The site on this GNAT-family N-acetylglutamate synthase, from the Bacteroidota/Chlorobiota group, posed a problem of mixed chemistry. Its helices and loops placed acidic and neutral polar groups beside leucine, proline and tryptophan side chains, so a binder had to cover nonpolar surface while compensating for any polar groups it shielded from water. The structures and outcomes described here were computed with a structure prediction model, not measured, and real binding may differ.

Target sequence: MHTVINDEAFLKKGFKISTDKSLLDFDMIYNYLSKESYWSKGIPVEKVKESIESSMCFGIYKDDKQIGFARVITDKAIFAYLCDVFILEDFRRLGLSKWLMQTILSHPDLQGLRRWLLATADAHGLYNQFGFTTINNPERWLGIYTPFKTDGEHK

Starting minibinder, 94 residues: SDEQIQGLQQWYVFSVRFARRQYLEAKRKGALGDPEIARLLAEIEAQLEAIRRALEAFPGVPEGDKEREIERIEAMLKALARDLRRLEAAVRAQ

Predicted complex (target, then binder):
Amino acid sequence: MHTVINDEAFLKKGFKISTDKSLLDFDMIYNYLSKESYWSKGIPVEKVKESIESSMCFGIYKDDKQIGFARVITDKAIFAYLCDVFILEDFRRLGLSKWLMQTILSHPDLQGLRRWLLATADAHGLYNQFGFTTINNPERWLGIYTPFKTDGEHK
Amino acid sequence: SDEQIQGLQQWYVFSVRFARRQYLEAKRKGALGDPEIARLLAEIEAQLEAIRRALEAFPGVPEGDKEREIERIEAMLKALARDLRRLEAAVRAQ
Repeated sequence: MHTVINDEAFLKKGFKISTDKSLLDFDMIYNYLSKESYWSKGIPVEKVKESIESSMCFGIYKDDKQIGFARVITDKAIFAYLCDVFILEDFRRLGLSKWLMQTILSHPDLQGLRRWLLATADAHGLYNQFGFTTINNPERWLGIYTPFKTDGEHK
Repeated sequence: SDEQIQGLQQWYVFSVRFARRQYLEAKRKGALGDPEIARLLAEIEAQLEAIRRALEAFPGVPEGDKEREIERIEAMLKALARDLRRLEAAVRAQ
């Protein structure tokens, strides 16, 4: 049975979610990621541009003004990594994060994948509602991390 | 396996939601009369009904036939996904 999220209610209130990159407000996205996010503070502007160009991007809008964002790194066949998810503070606690997640997971290009992955410091309750759990056998997951020169900086 | 059919059910549910959102956007744009959008919506409706019936009937499929039926449902969902992408593009172009 499917999870009921009322798309029509959000659409009637002037909310919209779109993968059309031409609608993205780049300055808003960059400012949030570089200055507000705990995970991307100080990220170079060129890296944000490159990441958007190479990823599937979801913008969320109120009356054509961008109020949130999500990015999916994916081959559209086997794997997807969900990252850079945010809703601007004034629009939180309206159910928009759940609606954004449902919209991402329902996109036809993102069906039939073997694995979704994400990292979160504090949103486990949100993602658990969509079936995300701690990875089984986490010792099999290895990484290399190299910070950017400007990581941790903000204005 | 049971996990495979559960995954196909979820894919179906997500496809229904995506189709509904495209329908509502086309309606908002006054584009429901566009011939390509009308054609795609009719085809998608037929595909969704066929998939729904196949999923509903799945518990009664003989055990020896279940793997083939999963493959058939998956193929139907893949064909549906192609038409959903075409619908999204047609609605966006309005």

The binder met the target through its first and third helices. Each design was compared with its parent, the highest-ranked sequence up to that point.

## Design 1: F14N

With F14N in the first helix, the design scored far above the starting sequence. Phe14 had rested against Leu105, Ser106 and Gln111 of the target. Asn14 stayed against Ser106 and Gln111 and formed hydrogen bonds to Gln111 and the Leu105 backbone. The amide probably satisfied polar groups that a phenyl ring could only cover. This design became the parent.

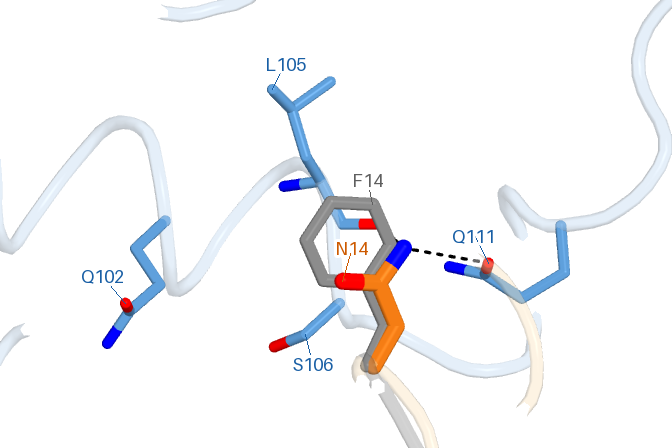
F14N, with the old side chain in gray, the new one in orange, and target residues Gln102, Leu105, Ser106 and Gln111 in blue. These views use one predicted model apiece and draw its polar contacts as dashes; the discussion ignores those that don't recur across predictions.

## Design 2: R21F

The first-helix substitution R21F left the ranking essentially unchanged. Arg21 had lain against the target's Asp7 and Thr103, whereas Phe21 touched Asp7 and Trp99. One packing partner apparently made up for the other, suggesting that a positive charge was dispensable here in this parent. Arginine was retained.

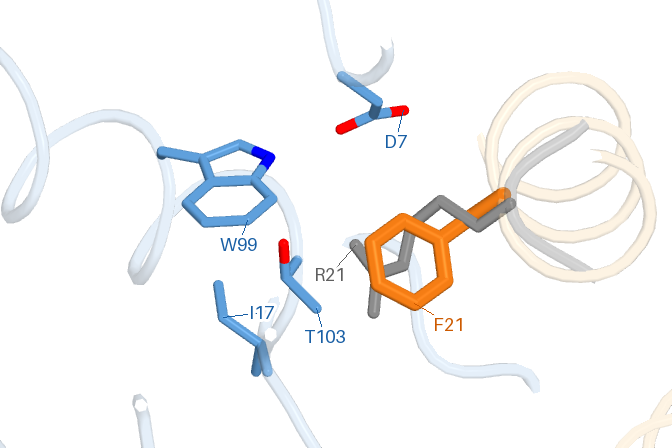
R21F beside target residues Asp7, Ile17, Trp99 and Thr103.

## Design 3: R21N

At the same position, R21N gave a poorer predicted binder and was dropped. Asn21 still touched target Asp7, but it lost Thr103 without reaching Trp99. The hydrogen bond from binder Glu88 to target His107 also disappeared. Taken with the phenylalanine result, this pointed to a need for size or reach at position 21.

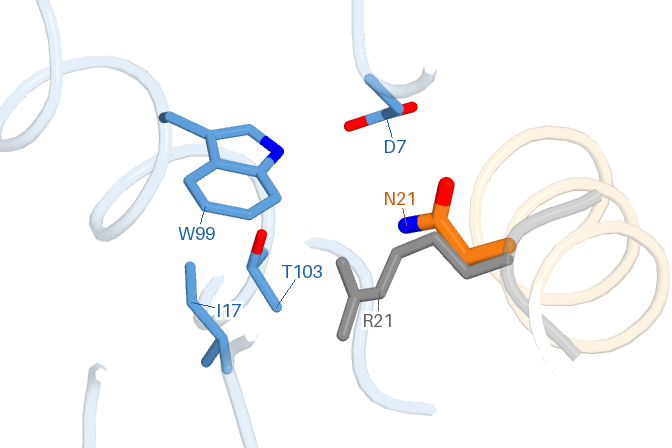
R21N with Asp7, Ile17, Trp99 and Thr103 of the target.

## Design 4: L24H

L24H, a turn farther along the helix, ranked far lower than the parent. Leucine had contacted both Glu8 and Leu11 of the target. Histidine kept only Leu11, and the salt bridge from binder Arg20 to Glu8 was lost too. A flat, polar ring may have fitted this helical surface less well than a branched aliphatic group. Leu24 stayed.

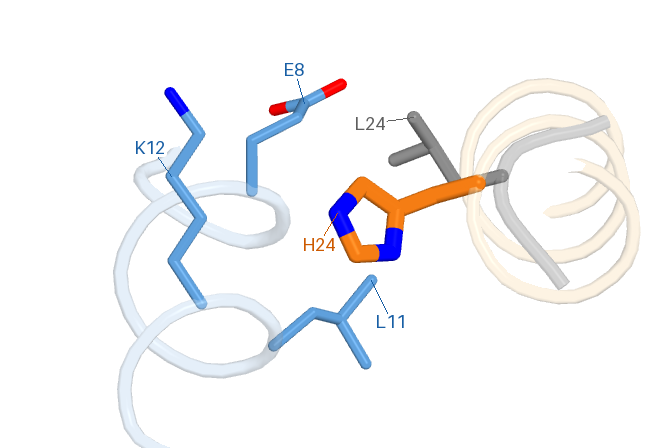
L24H next to target residues Glu8, Leu11 and Lys12.

## Design 5: N14T

The N14T design scored far below the parent and was set aside. It could not be placed on the target with confidence, so its contacts were unknown. Threonine, although polar, is shorter than asparagine and branches near the backbone, and it plausibly could not reproduce the hydrogen bonds to target Leu105 and Gln111.

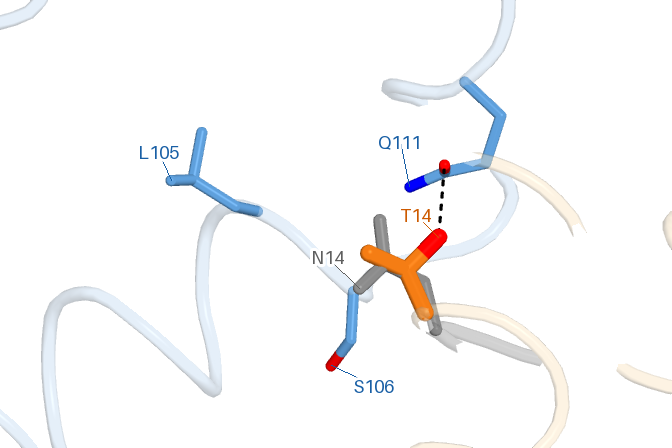
N14T and target residues Leu105, Ser106 and Gln111.

## Design 6: R20M

R20M lowered the rank. From the first helix, Arg20 had formed a salt bridge with target Glu8, while the uncharged methionine found no lasting partner. Loss of that charge pair was the likely cost, and the parent kept its arginine.

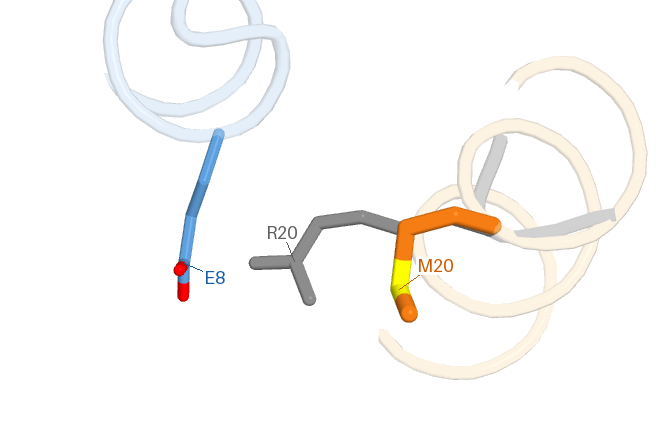
R20M near Glu8 of the target.

## Design 7: G7S and F58Y

Combining G7S in the first helix with F58Y in the second produced a design about level with the parent. Neither position engaged the target consistently before or after substitution, in keeping with the lack of effect. Neither change was carried forward.

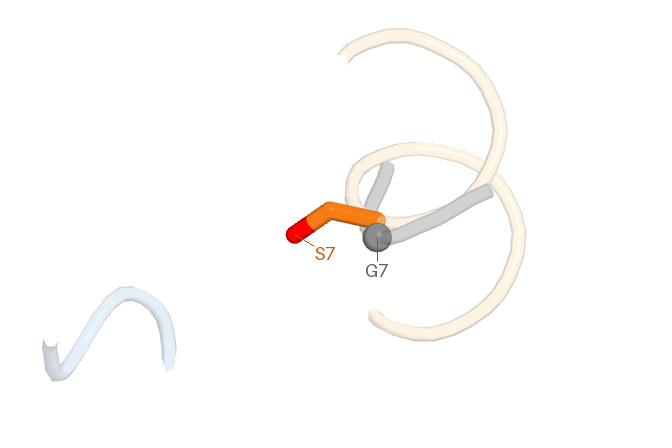
G7S, with no target residue near enough to be drawn.

## Design 8: R28Q

R28Q, near the end of the first helix, made a better predicted binder and became the parent. Arg28 had only grazed the like-charged Lys16 of the target, whereas Gln28 hydrogen-bonded to the backbone of target Leu11. Nearby, binder Glu25 settled against Leu11, and binder Arg21 gained a hydrogen bond to target Thr103. Both the new contacts and relief from charge repulsion may have contributed.

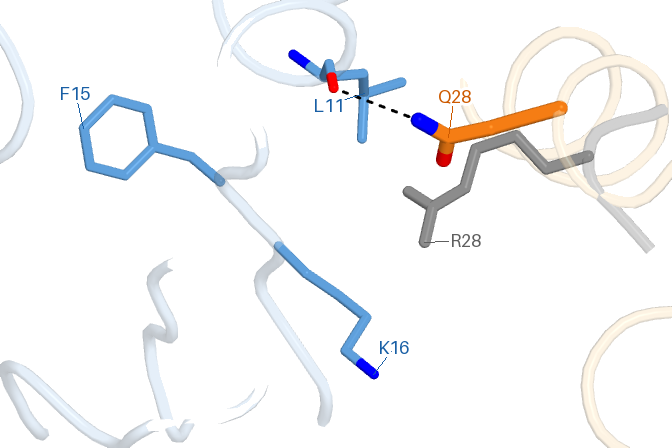
R28Q alongside target residues Leu11, Phe15 and Lys16.

## Design 9: W11L

Introducing W11L early in the first helix put the design far below its parent. Trp11 had covered Gln111 and Gly112 in a target loop, and with leucine no reliable complex was predicted. Glycine leaves the backbone accessible to a broad, flat ring, which the smaller leucine presumably could not replace. Tryptophan was kept.

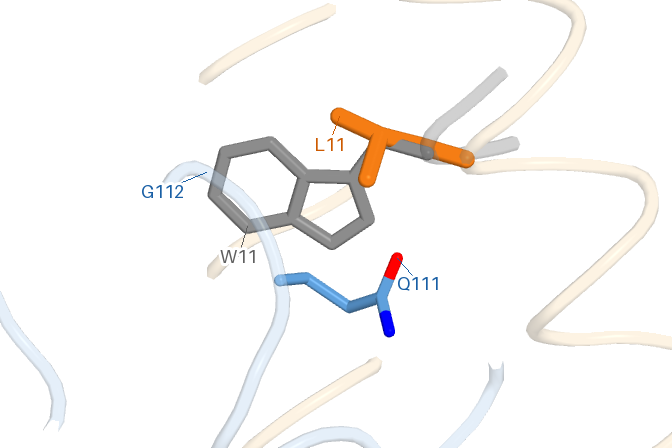
W11L with target residues Gln111 and Gly112.

## Design 10: R17F

The design carrying R17F, midway along the first helix, ranked far lower and was discarded. Arg17 had touched target Gln102 and Ser106, with a hydrogen bond to Gln102. Phe17 lay against target Val4 and Gln102, without that bond or the Ser106 contact. Elsewhere in the binder, Arg21 traded its hydrogen bond to target Thr103 for simple packing, Glu25 left target Leu11, and Arg92 lost its hydrogen bond to target Thr19. The rigid ring seemed to disturb the fit well beyond its own position.

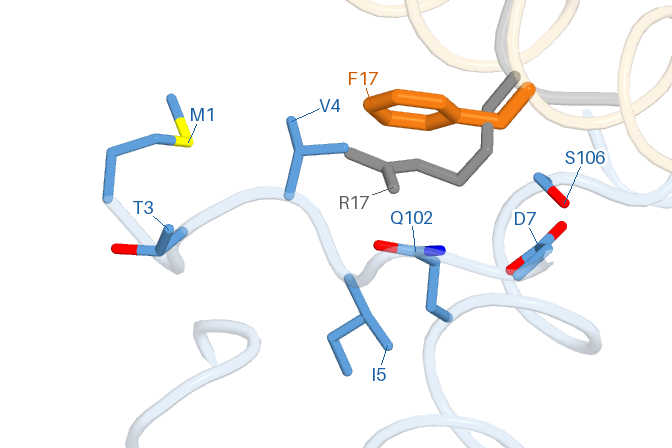
R17F among target residues including Val4, Asp7, Gln102 and Ser106.

## Design 11: R17K and L84K

Together, R17K and the third-helix substitution L84K gave a much poorer predicted binder. Neither lysine held a stable contact, so position 17 lost target Gln102 and Ser106, and position 84 lost target Pro108. The binder shifted: its Arg20 and Lys27 formed salt bridges with target Asp7 and Glu8, respectively, while its Leu24 left Leu11 and its Arg92 left Asp20. A charge facing the nonpolar proline ring may have been unfavorable, but the two effects could not be separated. Both substitutions were dropped.

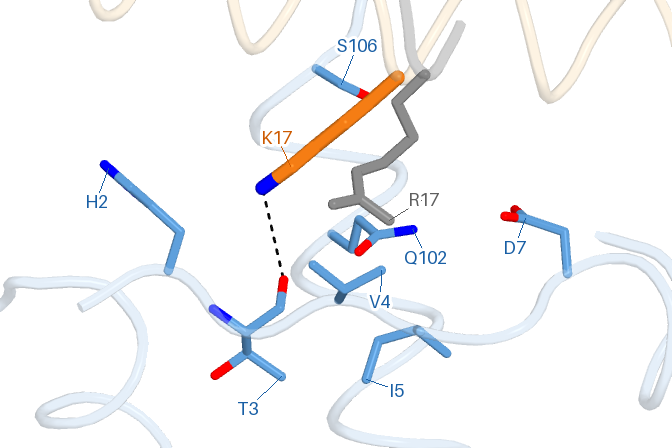
R17K with nearby target residues, including Val4, Asp7, Gln102 and Ser106.

## Design 12: F18L and R85H

F18L in the first helix, paired with R85H in the third, scored far below the parent. Phe18 had spanned target Ser106, His107 and Pro108, and Arg85 had formed a salt bridge with the adjacent Asp109. The variant yielded no trustworthy binding arrangement. Leucine offers less surface, and histidine is shorter than arginine and mostly neutral, so either could have loosened the hold on this stretch. The parent remained unchanged.

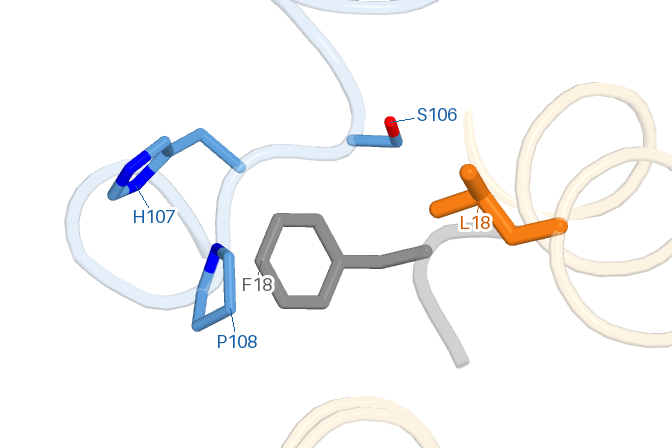
F18L beside Ser106, His107 and Pro108 of the target.

## Design 13: R20P and L24F

The combination of R20P and L24F ranked far lower and was not retained. Its position on the target was uncertain. Arg20 had no persistent target contact in this parent, so a lost salt bridge was an unlikely cause. Proline may have distorted the first helix, or phenylalanine may have been too bulky where Leu24 met target Glu8 and Leu11.

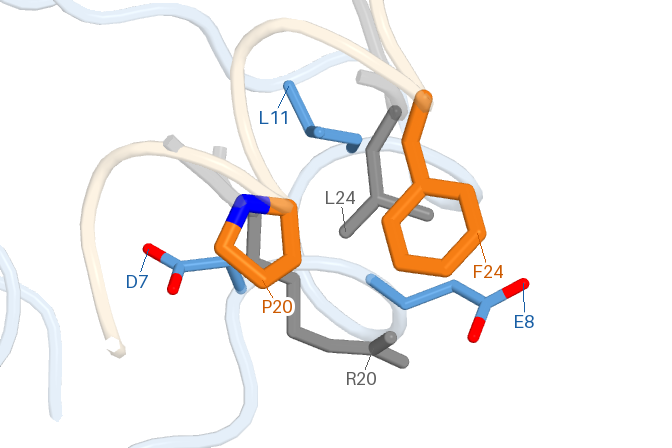
L24F and R20P, with the variant laid onto the parent's pose, near target residues Asp7, Glu8 and Leu11.

## Design 14: R17T and Q28M

With R17T and Q28M, the design scored above the parent, and both substitutions were carried forward. Thr17 remained against target Gln102 and Ser106 without arginine's hydrogen bond. Met28 replaced the bond to the target's Leu11 backbone with packing against that residue, and binder Arg21 gained contact with target Trp99. Improved packing may have outweighed the lost hydrogen bonds, although neither substitution was tested alone.

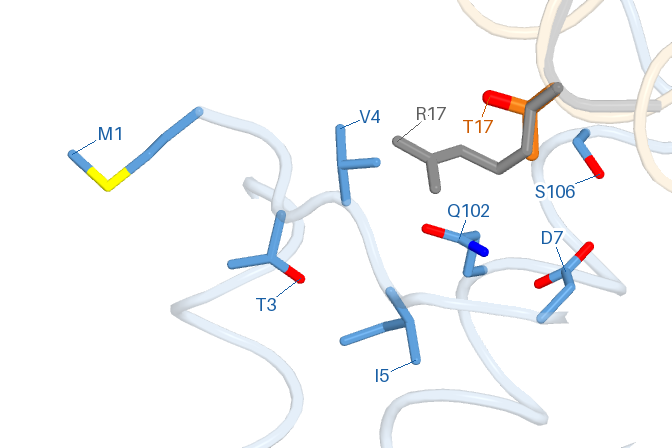
R17T and surrounding target residues, among them Val4, Asp7, Gln102 and Ser106.

## Design 15: R21N

Repeated in the new parent, R21N again ranked lower. Here Arg21 had touched target Asp7, Trp99 and Thr103, forming a salt bridge with Asp7 and a hydrogen bond with Thr103. Asn21 kept only the packing against Asp7, probably for lack of reach and charge. A new hydrogen bond from binder Glu88 to target Thr19 evidently did not compensate, and Arg21 stayed.

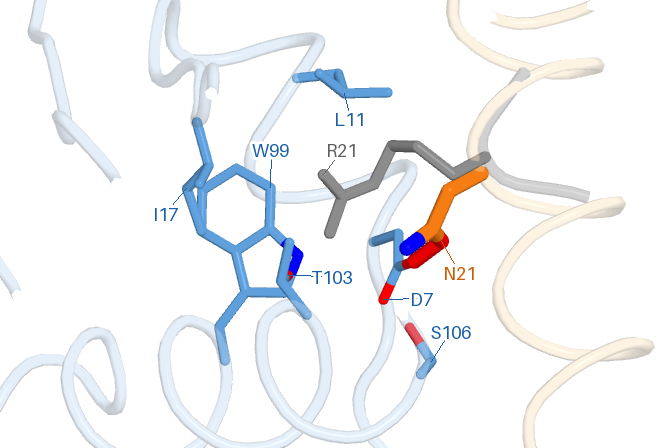
R21N with target residues including Asp7, Trp99 and Thr103.

## Design 16: Q10R

Q10R made no appreciable difference to the rank and was not adopted. Neither glutamine nor arginine at this first-helix position maintained contact with the target, so the added charge apparently had no partner.

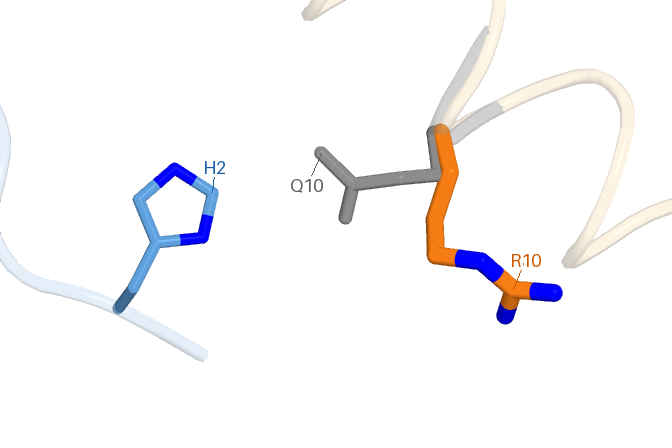
Q10R near His2 of the target.

## What the predictions favored

Design 14, carrying F14N, R17T and R28M relative to the start, was the best overall. It ranked far higher than the starting sequence, and its interface was predicted with confidence.

Final sequence: SDEQIQGLQQWYVNSVTFARRQYLEAKMKGALGDPEIARLLAEIEAQLEAIRRALEAFPGVPEGDKEREIERIEAMLKALARDLRRLEAAVRAQ

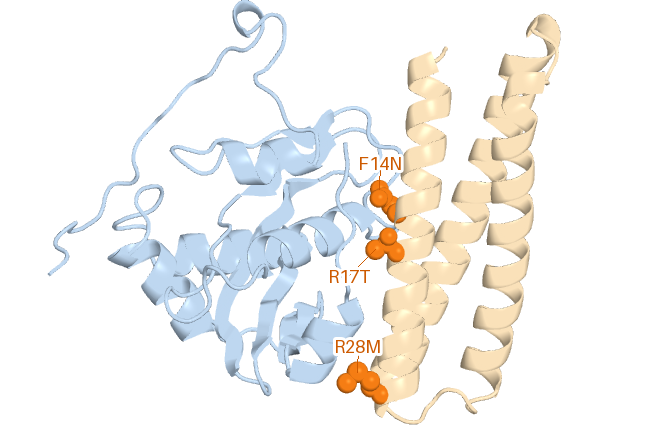
The final complex, with the target in pale blue, the binder in pale orange, and side chains that differ from the start as orange spheres.

Along the binder's first helix, the predictions most clearly favored a broad aromatic ring at position 11 over target Gln111 and Gly112, a small amide at 14 to bond with Gln111 and the Leu105 backbone, and leucine at 24 against the helix bearing Glu8. Position 21 called for a large side chain reaching from target Asp7 to Trp99 or Thr103. An uncharged residue at 28 suited target Leu11, with methionine ranking highest in combination with threonine at 17.

Paired substitutions gave less direct support for binder Phe18 and Leu84 against target Pro108, and for Arg85 opposite Asp109. Binder Glu88 and Arg92 added hydrogen bonds to target His107 and Thr19, respectively, but were never varied. The predictions argued against phenylalanine or threonine at 14, leucine at 11, phenylalanine at 17, asparagine at 21, histidine at 24, and removal of Arg20 where it paired with target Glu8. Lysine facing Pro108 and proline within the first helix were also suspect, though each appeared only alongside another substitution.